Mutating a minibinder against CopC

The target is copper resistance protein CopC from Methylovorus glucosotrophus.

Target sequence: MRFTLARIISSARQPRLFAHDRWMSVCLLLCALLSATPAHAHSRLITAQPRHGEILANSPAQVVLDFSAPVEPAFSRIEILQGDKWSILKETSVQGKRMRGALPRLPPGKHHLRWSILSADGHHQTGTLSFTIRP

Starting binder sequence: SAEAIAYLTRKLARLKRAYFRLMDEYEAASSSSSSSSSSEEYSEEIRREFRRMYRRYLKLKKLLRAAERAA

Backbone model:
């Protein structure tokens, strides 16, 4: 009858050592995946007119936003910053993935828009857009 | 009936106002410089509430359309 402490220790060490190395590699891969910031599920805006940061010679008549998914008209709006408060753009329309808003005549300077949508799958999304009008 | 149409129209308007009220609160919270993990869970709860409100809106709008066709 030969139960030796060395047999138990040797058996446990070898699998643990290899598992420890692979476990560390798995942990590093998991940390790398977590550190590789997925594009958080936002910025579903595909294109905008005016583009963000665009410099324009004239006041644009409208803003046009194209999204990656259909937009629900009843729960969507575009706002423009006027002074210290946000004003909802009148004459906002939605056709499928495209949202439009009529803009008032704007003076030279930087202007800020804020858009809010509800996509057809029920997800709420928001974003901002700025452009500059030069004389 | 006209009464049913008026009632459903008022409920839809109230629900739409509640939705935009919640959206204003959400946008104000998102504009803050907070970026904690509890902030992300709060945002997910609010997104679920937006979805529930939208589903309720669709149901009420379907009832309103049915009431309008019956008139």
């Amino acid at each position: 009858m030969r139960f030796t402490l060395a047999r138990i220790i040797s058996s446990a060490r070898q699998p643990r050592l290899f598992a420890h190395d692979r476990w560390m590699s798995v942990c590093l891969l998991l940390c790398a995946l977590l550190s590789a910031t997925p594009a958080h599920a936002h910025s579903r805006l595909i294109t905008a007119q005016p583009r963000h940061g665009e410099i324009l010679a004239n006041s644009p008549a409208q803003v046009v936003l194209d999204f990656s998914a259909p937009v629900e008209p009843a729960f969507s709006r575009i706002e423009i910053l006027q002074g210290d408060k946000w004003s909802i753009l009148k004459e906002t329309s939605v056709q499928g993935k495209r949202m439009r808003g009529a803009l008032p005549r704007l003076p030279p300077g930087k202007h800020h828009l804020r858009w809010s949508i509800l996509s057809a799958d029920g997800h709420h999304q928001t974003g901002t857009l700025s452009f500059t009008i030069r004389p | 009936s006209a009464e049913a149409i008026a009632y459903l129209t008022r409920k839809l308007a109230r629900l739409k106002r509640a939705y935009f009220r919640l959206m204003d609160e959400y946008e104000a919270a998102s504009s803050s410089s907070s970026s904690s993990s509890s902030s992300e869970e709060y945002s997910e709860e609010i997104r679920r509430e937006f979805r529930r409100m939208y589903r309720r809106y669709l149901k009420l709008k379907k009832l309103l359309r049915a009431a309008e066709r019956a008139a």

All structures and binding effects here are computed estimates that would need to be confirmed by experiment.

Round 1 tries Lys16Glu + Tyr19Val + Phe20His + Met23Tyr on the binder. According to the prediction, it holds the target less well, so the starting sequence remains the working design. Originally, Lys16, Tyr19 and Phe20 surround target Phe75, while Met23 lies against target Ser116 and His124. The variant cannot be placed reliably, but thinner nonpolar cover around Phe75 is a plausible cause.

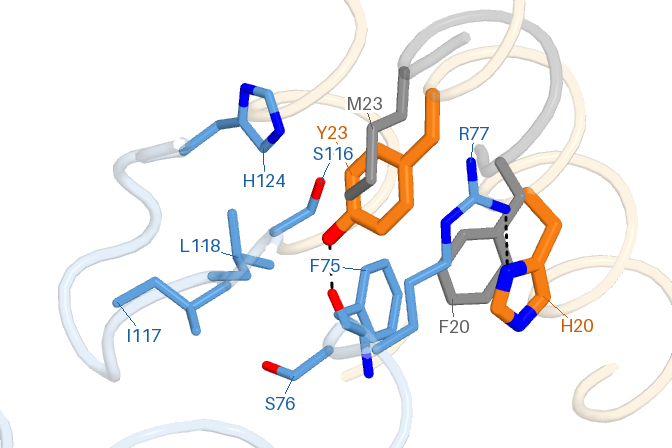
Met23Tyr and Phe20His near target Phe75, Arg77 and His124, with old side chains gray, new ones orange and target residues blue. Only one of the repeated predictions is pictured each time, with dashes for its possible hydrogen bonds; only those that persist from model to model count as bonds in the text.

In round 2, Asp24Gln + Glu27Phe gives about equal predicted affinity and is not kept. Binder Asp24 and Glu27 form salt bridges with target Arg77 and Arg114, respectively, but both sit near the like-charged target Glu79. Gln24 only grazes the target, while Phe27 rests on target Arg114, Ser116 and Thr126, and binder Tyr26 also reaches Thr126. New packing and less repulsion may offset the lost bridges.

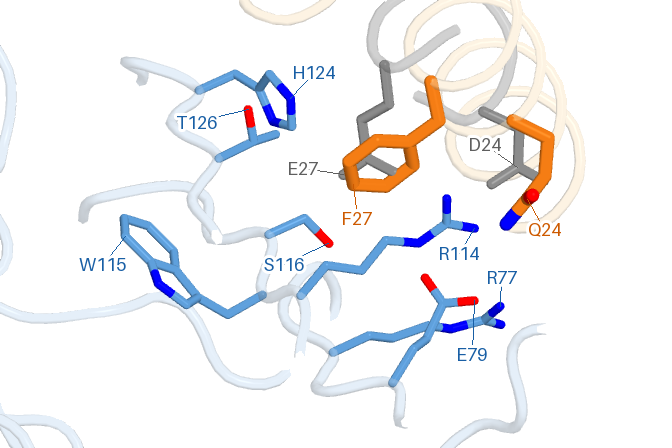
Glu27Phe and Asp24Gln beside target Arg77, Glu79 and Arg114.

Round 3 is Tyr26Trp + Glu27Phe, which one would expect to bind more tightly, and it becomes the working design. Phe27 makes the same contacts as in round 2, and Trp26 meets target Thr126 where tyrosine had no steady partner. The larger ring may cover more of the target strand, although retaining binder Asp24 could also explain the difference between the rounds.

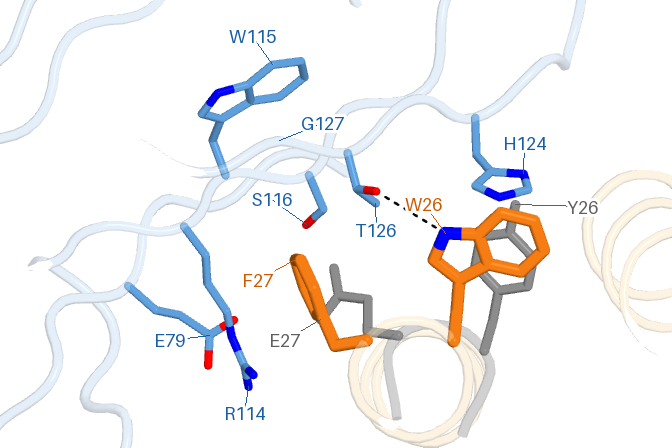
Glu27Phe and Tyr26Trp beside target Arg114, Ser116 and Thr126.

In round 4, Phe50Gln + Tyr57Lys is predicted to make the binder far worse at holding the target and is dropped. On the binder's second helix, Phe50 covers target His124, and Tyr57 covers target Ala74 and Phe75. No dependable pose emerges, and flexible polar side chains are probably poor substitutes for one or both rings.

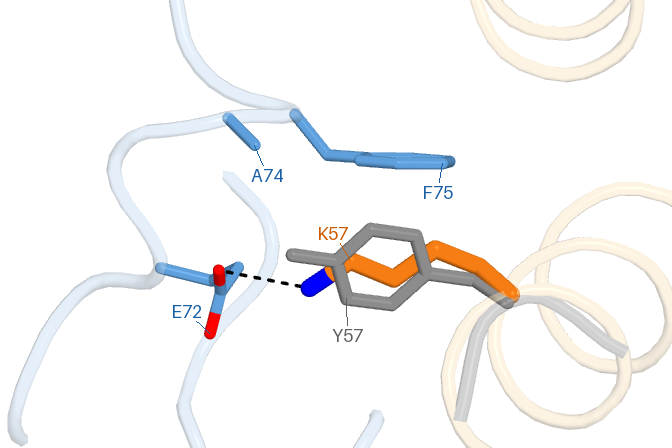
Tyr57Lys near target Glu72, Ala74 and Phe75.

Round 5, Lys16Gln + Trp26Tyr, comes out near parity in predicted affinity, leaving the working design unchanged. Gln16 keeps lysine's contacts with target Ala74 and Phe75 and adds a hydrogen bond to the Ala74 backbone. The ring at binder position 26 shifts from target Thr126 to His124, and binder Phe20 picks up target Ser76, apparently for no net benefit.

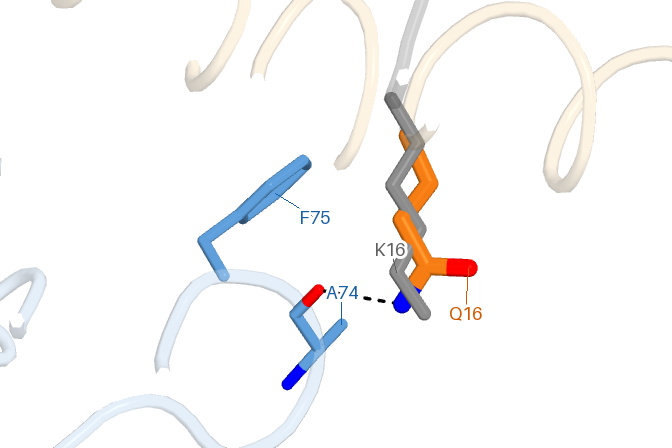
Lys16Gln beside target Ala74 and Phe75.

Round 6 introduces Phe20Asn + Phe27Glu, which is expected to bind more weakly and is set aside. It removes one ring from target Phe75 and Arg77 and another from target Arg114, Ser116 and Thr126. Lost packing is a likely reason, though the variant's placement is uncertain.

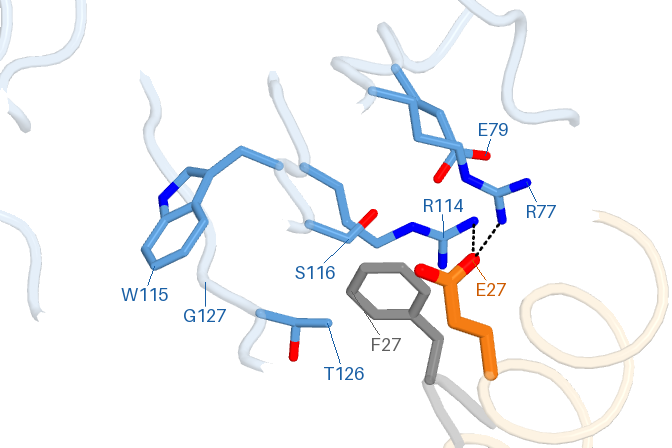
Phe27Glu near target Glu79, Arg114 and Thr126.

In round 7, Met23Leu improves the binder's predicted hold and is carried forward. Methionine touches target Ser116, His124 and Thr126, whereas leucine touches only Ser116. Binder Tyr54 gains target Ala120, and binder Phe27 loses Ser116. These contacts do not explain the gain; leucine's lower flexibility may contribute.

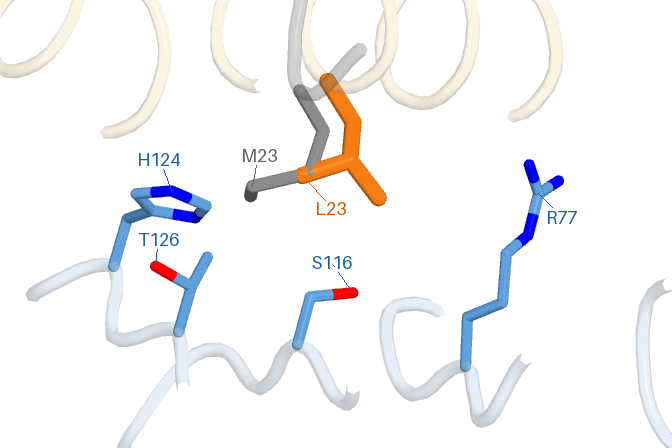
Met23Leu beside target Ser116, His124 and Thr126.

Round 8, Lys16Gln + Phe20Tyr + Trp26Tyr + Lys59Glu, gives a predicted affinity loss and is dropped. Gln16 and Tyr20 both hydrogen-bond to the target backbone at Ala74, and Tyr20 also does so at Ser76. However, Tyr26 only brushes target His124, which Trp26 both covers and hydrogen-bonds. Binder position 59 stays off the interface. The new bonds may not repay the cost of displacing water and loosening the His124 contact.

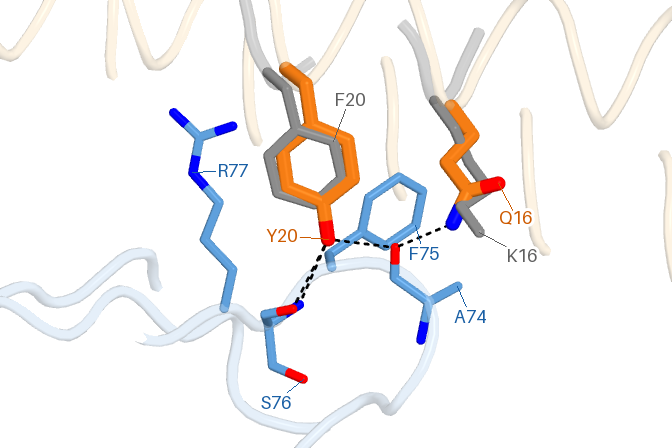
Phe20Tyr and Lys16Gln beside target Ala74, Phe75, Ser76 and Arg77.

Round 9 is Lys16Phe + Tyr19Ser + Asp24Glu + Arg51Tyr. One would expect much weaker binding, so the working design stands. Binder Asp24 and Arg51 have only marginal contacts beforehand, while Lys16 meets target Ala74 and Phe75, and Tyr19 spans target Phe75 and Leu118. Serine may leave that hydrophobic pair exposed, but four mutations and no trustworthy pose leave the cause open.

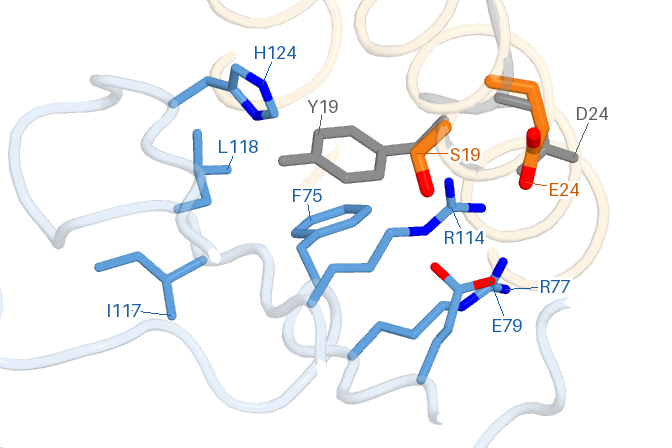
Tyr19Ser and Asp24Glu, laid onto the earlier design's pose, near target Phe75, Arg77 and Leu118.

In round 10, Phe27Lys + Tyr57Ser makes the modelled hold far worse and is discarded. The binding geometry is unresolved. Lysine would replace a ring lying on target Arg114 and Thr126 with a charge that could repel the arginine, and serine is probably too short to replace tyrosine against target Ala74 and Phe75.

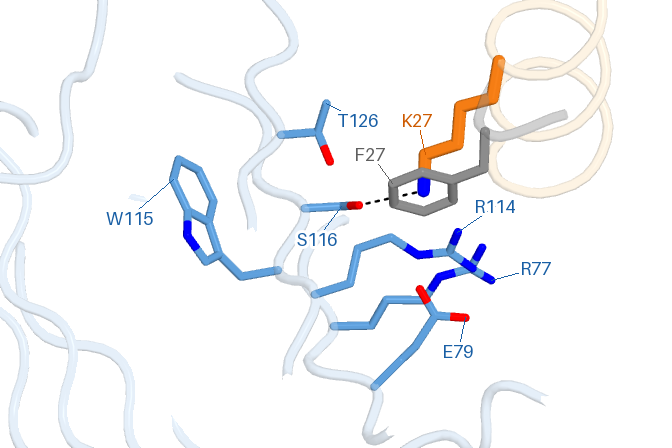
Phe27Lys near target Arg77, Arg114 and Thr126.

Round 11, Tyr19Glu + Phe50Asp, brings a large predicted affinity loss and is not kept. The original rings together cover target Phe75, Leu118 and His124. The variant has no reliable pose, plausibly because carboxylates are costly to bury against this largely nonpolar patch.

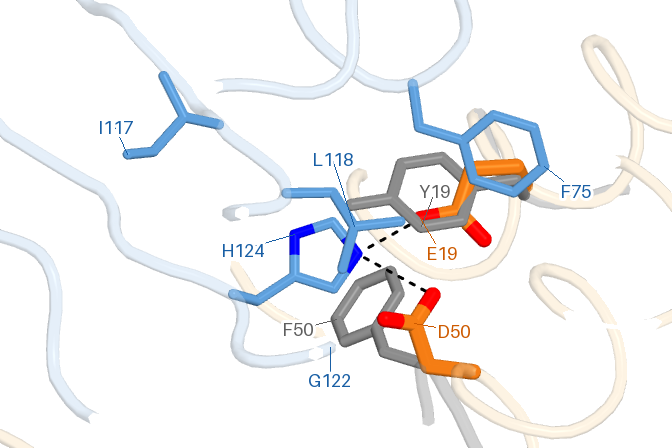
Tyr19Glu and Phe50Asp near target Phe75, Leu118 and His124.

Round 12 tries Tyr54His, which is expected to bind about as tightly as the working design and is not adopted. Histidine gives up the hydrogen bond to target Glu72 and the packing on Glu72 and Phe75. It stays against target Leu118, Ala120 and Gly122, and a new hydrogen bond to the Gly122 backbone may compensate.

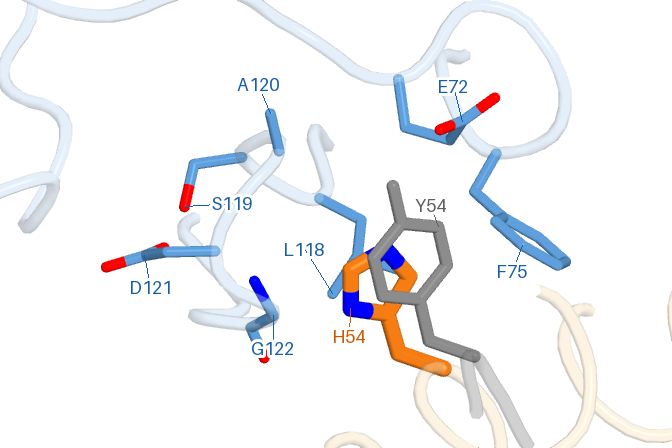
Tyr54His beside target Glu72, Leu118, Ala120 and Gly122.

In round 13, Leu15Ile + Lys16Ile is predicted to hold the target better and enters the working design. Ile16 meets target Ala74 and Phe75 just as lysine does, position 15 has no steady contact, and binder Tyr57 loses Ala74. A wholly nonpolar side chain may suit this target loop better, though neither mutation is tested alone.

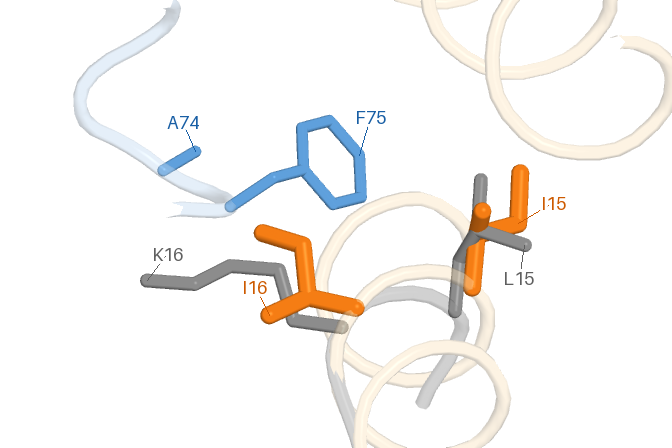
Lys16Ile and Leu15Ile near target Ala74 and Phe75.

Round 14, Ile16Tyr + Tyr19Asp + Phe20Tyr + Arg47Tyr, shows a large loss in predicted affinity and is dropped. Binder Arg47 has no steady partner, but the other three original residues all touch target Phe75. The variant cannot be positioned with confidence. Aspartate at 19 is one suspect, since it removes a ring that also meets target Leu118 and now hydrogen-bonds to target His124.

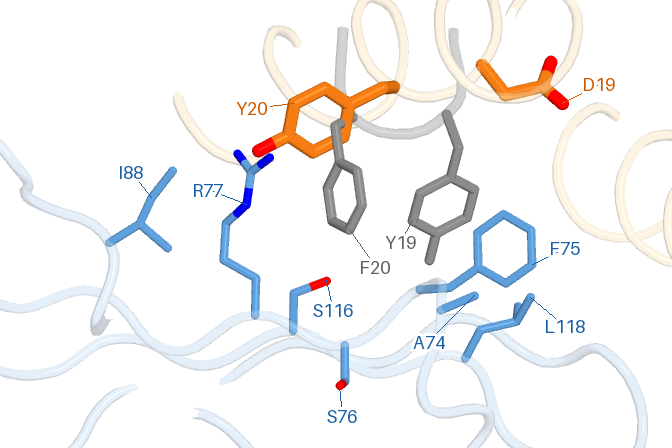
Phe20Tyr and Tyr19Asp, laid onto the earlier design's pose, near target Phe75, Arg77 and Leu118.

In round 15, Tyr19Phe leaves the predicted hold about the same, so the working design stays. Phenylalanine loses the hydrogen bond to target His124 but still covers target Phe75 and Leu118, and binder Ile15 reaches Phe75. The ring appears to matter more than its hydroxyl.

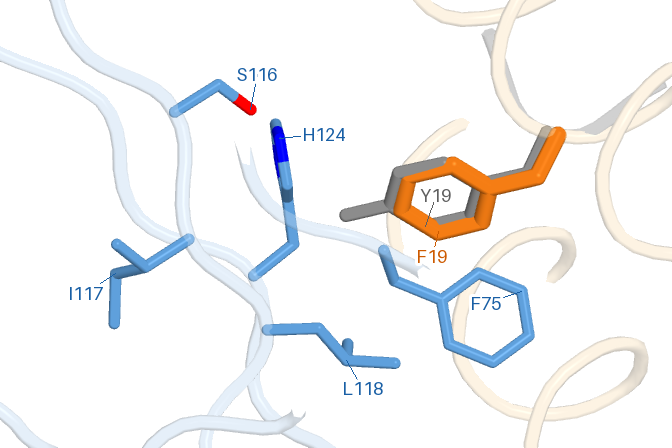
Tyr19Phe beside target Phe75, Leu118 and His124.

Round 16, Ala2Arg + Tyr19Phe + Tyr42Arg + Tyr54His, gives a predicted affinity gain and is carried forward. Phe19 and His54 preserve the tyrosines' packing without their hydrogen bonds to target His124, Glu72 and the Ala120 backbone. Binder Tyr57 regains target Ala74, and neither arginine makes steady contact. Tyr19Phe and Tyr54His were each about neutral alone, so their combination or an indirect effect of the arginines may be responsible; the contacts do not settle it.

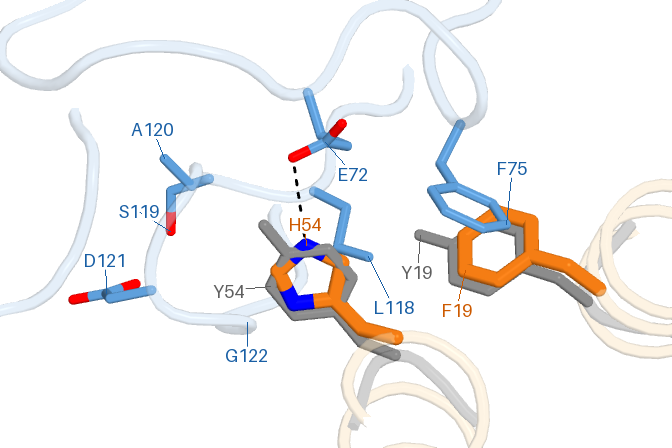
Tyr54His and Tyr19Phe beside target Glu72, Phe75, Leu118 and Gly122.

Round 17 is Lys11Gln, which one would expect to bind about as tightly, and it is not kept. Neither side chain has a steady target contact, which fits the lack of change.

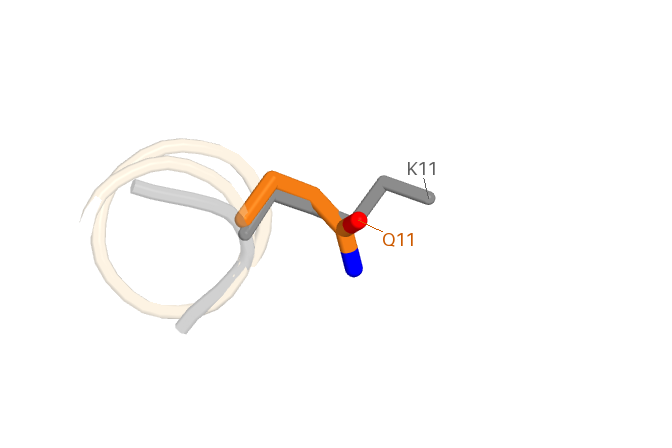
Lys11Gln, with no target residue close enough to draw.

The best design is the one from round 16, predicted to bind far better than the start, with a confidently modelled interface. It carries Ala2Arg + Leu15Ile + Lys16Ile + Tyr19Phe + Met23Leu + Tyr26Trp + Glu27Phe + Tyr42Arg + Tyr54His.

Final binder sequence: SREAIAYLTRKLARIIRAFFRLLDEWFAASSSSSSSSSSEERSEEIRREFRRMHRRYLKLKKLLRAAERAA

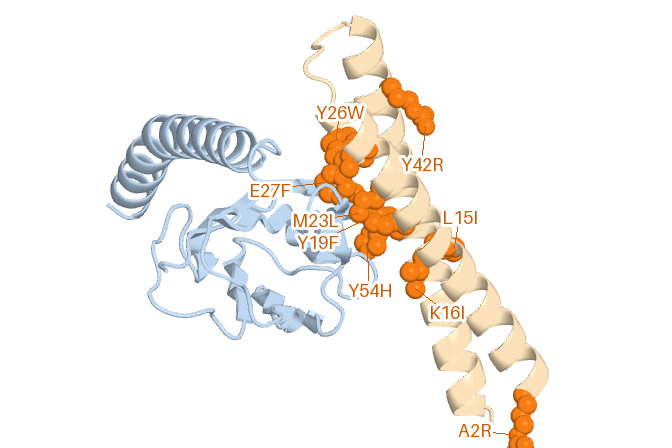
The whole final complex, with the target pale blue, the binder pale orange and side chains that differ from the start as orange spheres.

The predictions favor a binder that surrounds target Phe75 and neighbouring Ala74 and Leu118 with nonpolar surface: isoleucines at binder positions 15 and 16 and aromatic rings at 19, 20 and 57. Tyrosine or phenylalanine serves at 19, and tyrosine or histidine at 54. Along the target strands, they favor binder Leu23 on target Ser116, Trp26 and Phe50 on target His124, and Phe27 across target Arg114, Ser116 and Thr126, with binder Asp24 retained opposite target Arg77.

The main thing to avoid is replacing the rings at 19, 20, 27, 50 or 57 with small, polar or charged side chains. Every such variant is predicted to bind worse, although each carries several mutations. Added hydrogen bonds to the target backbone bring no predicted gain in these variants, so preserving the packing comes first.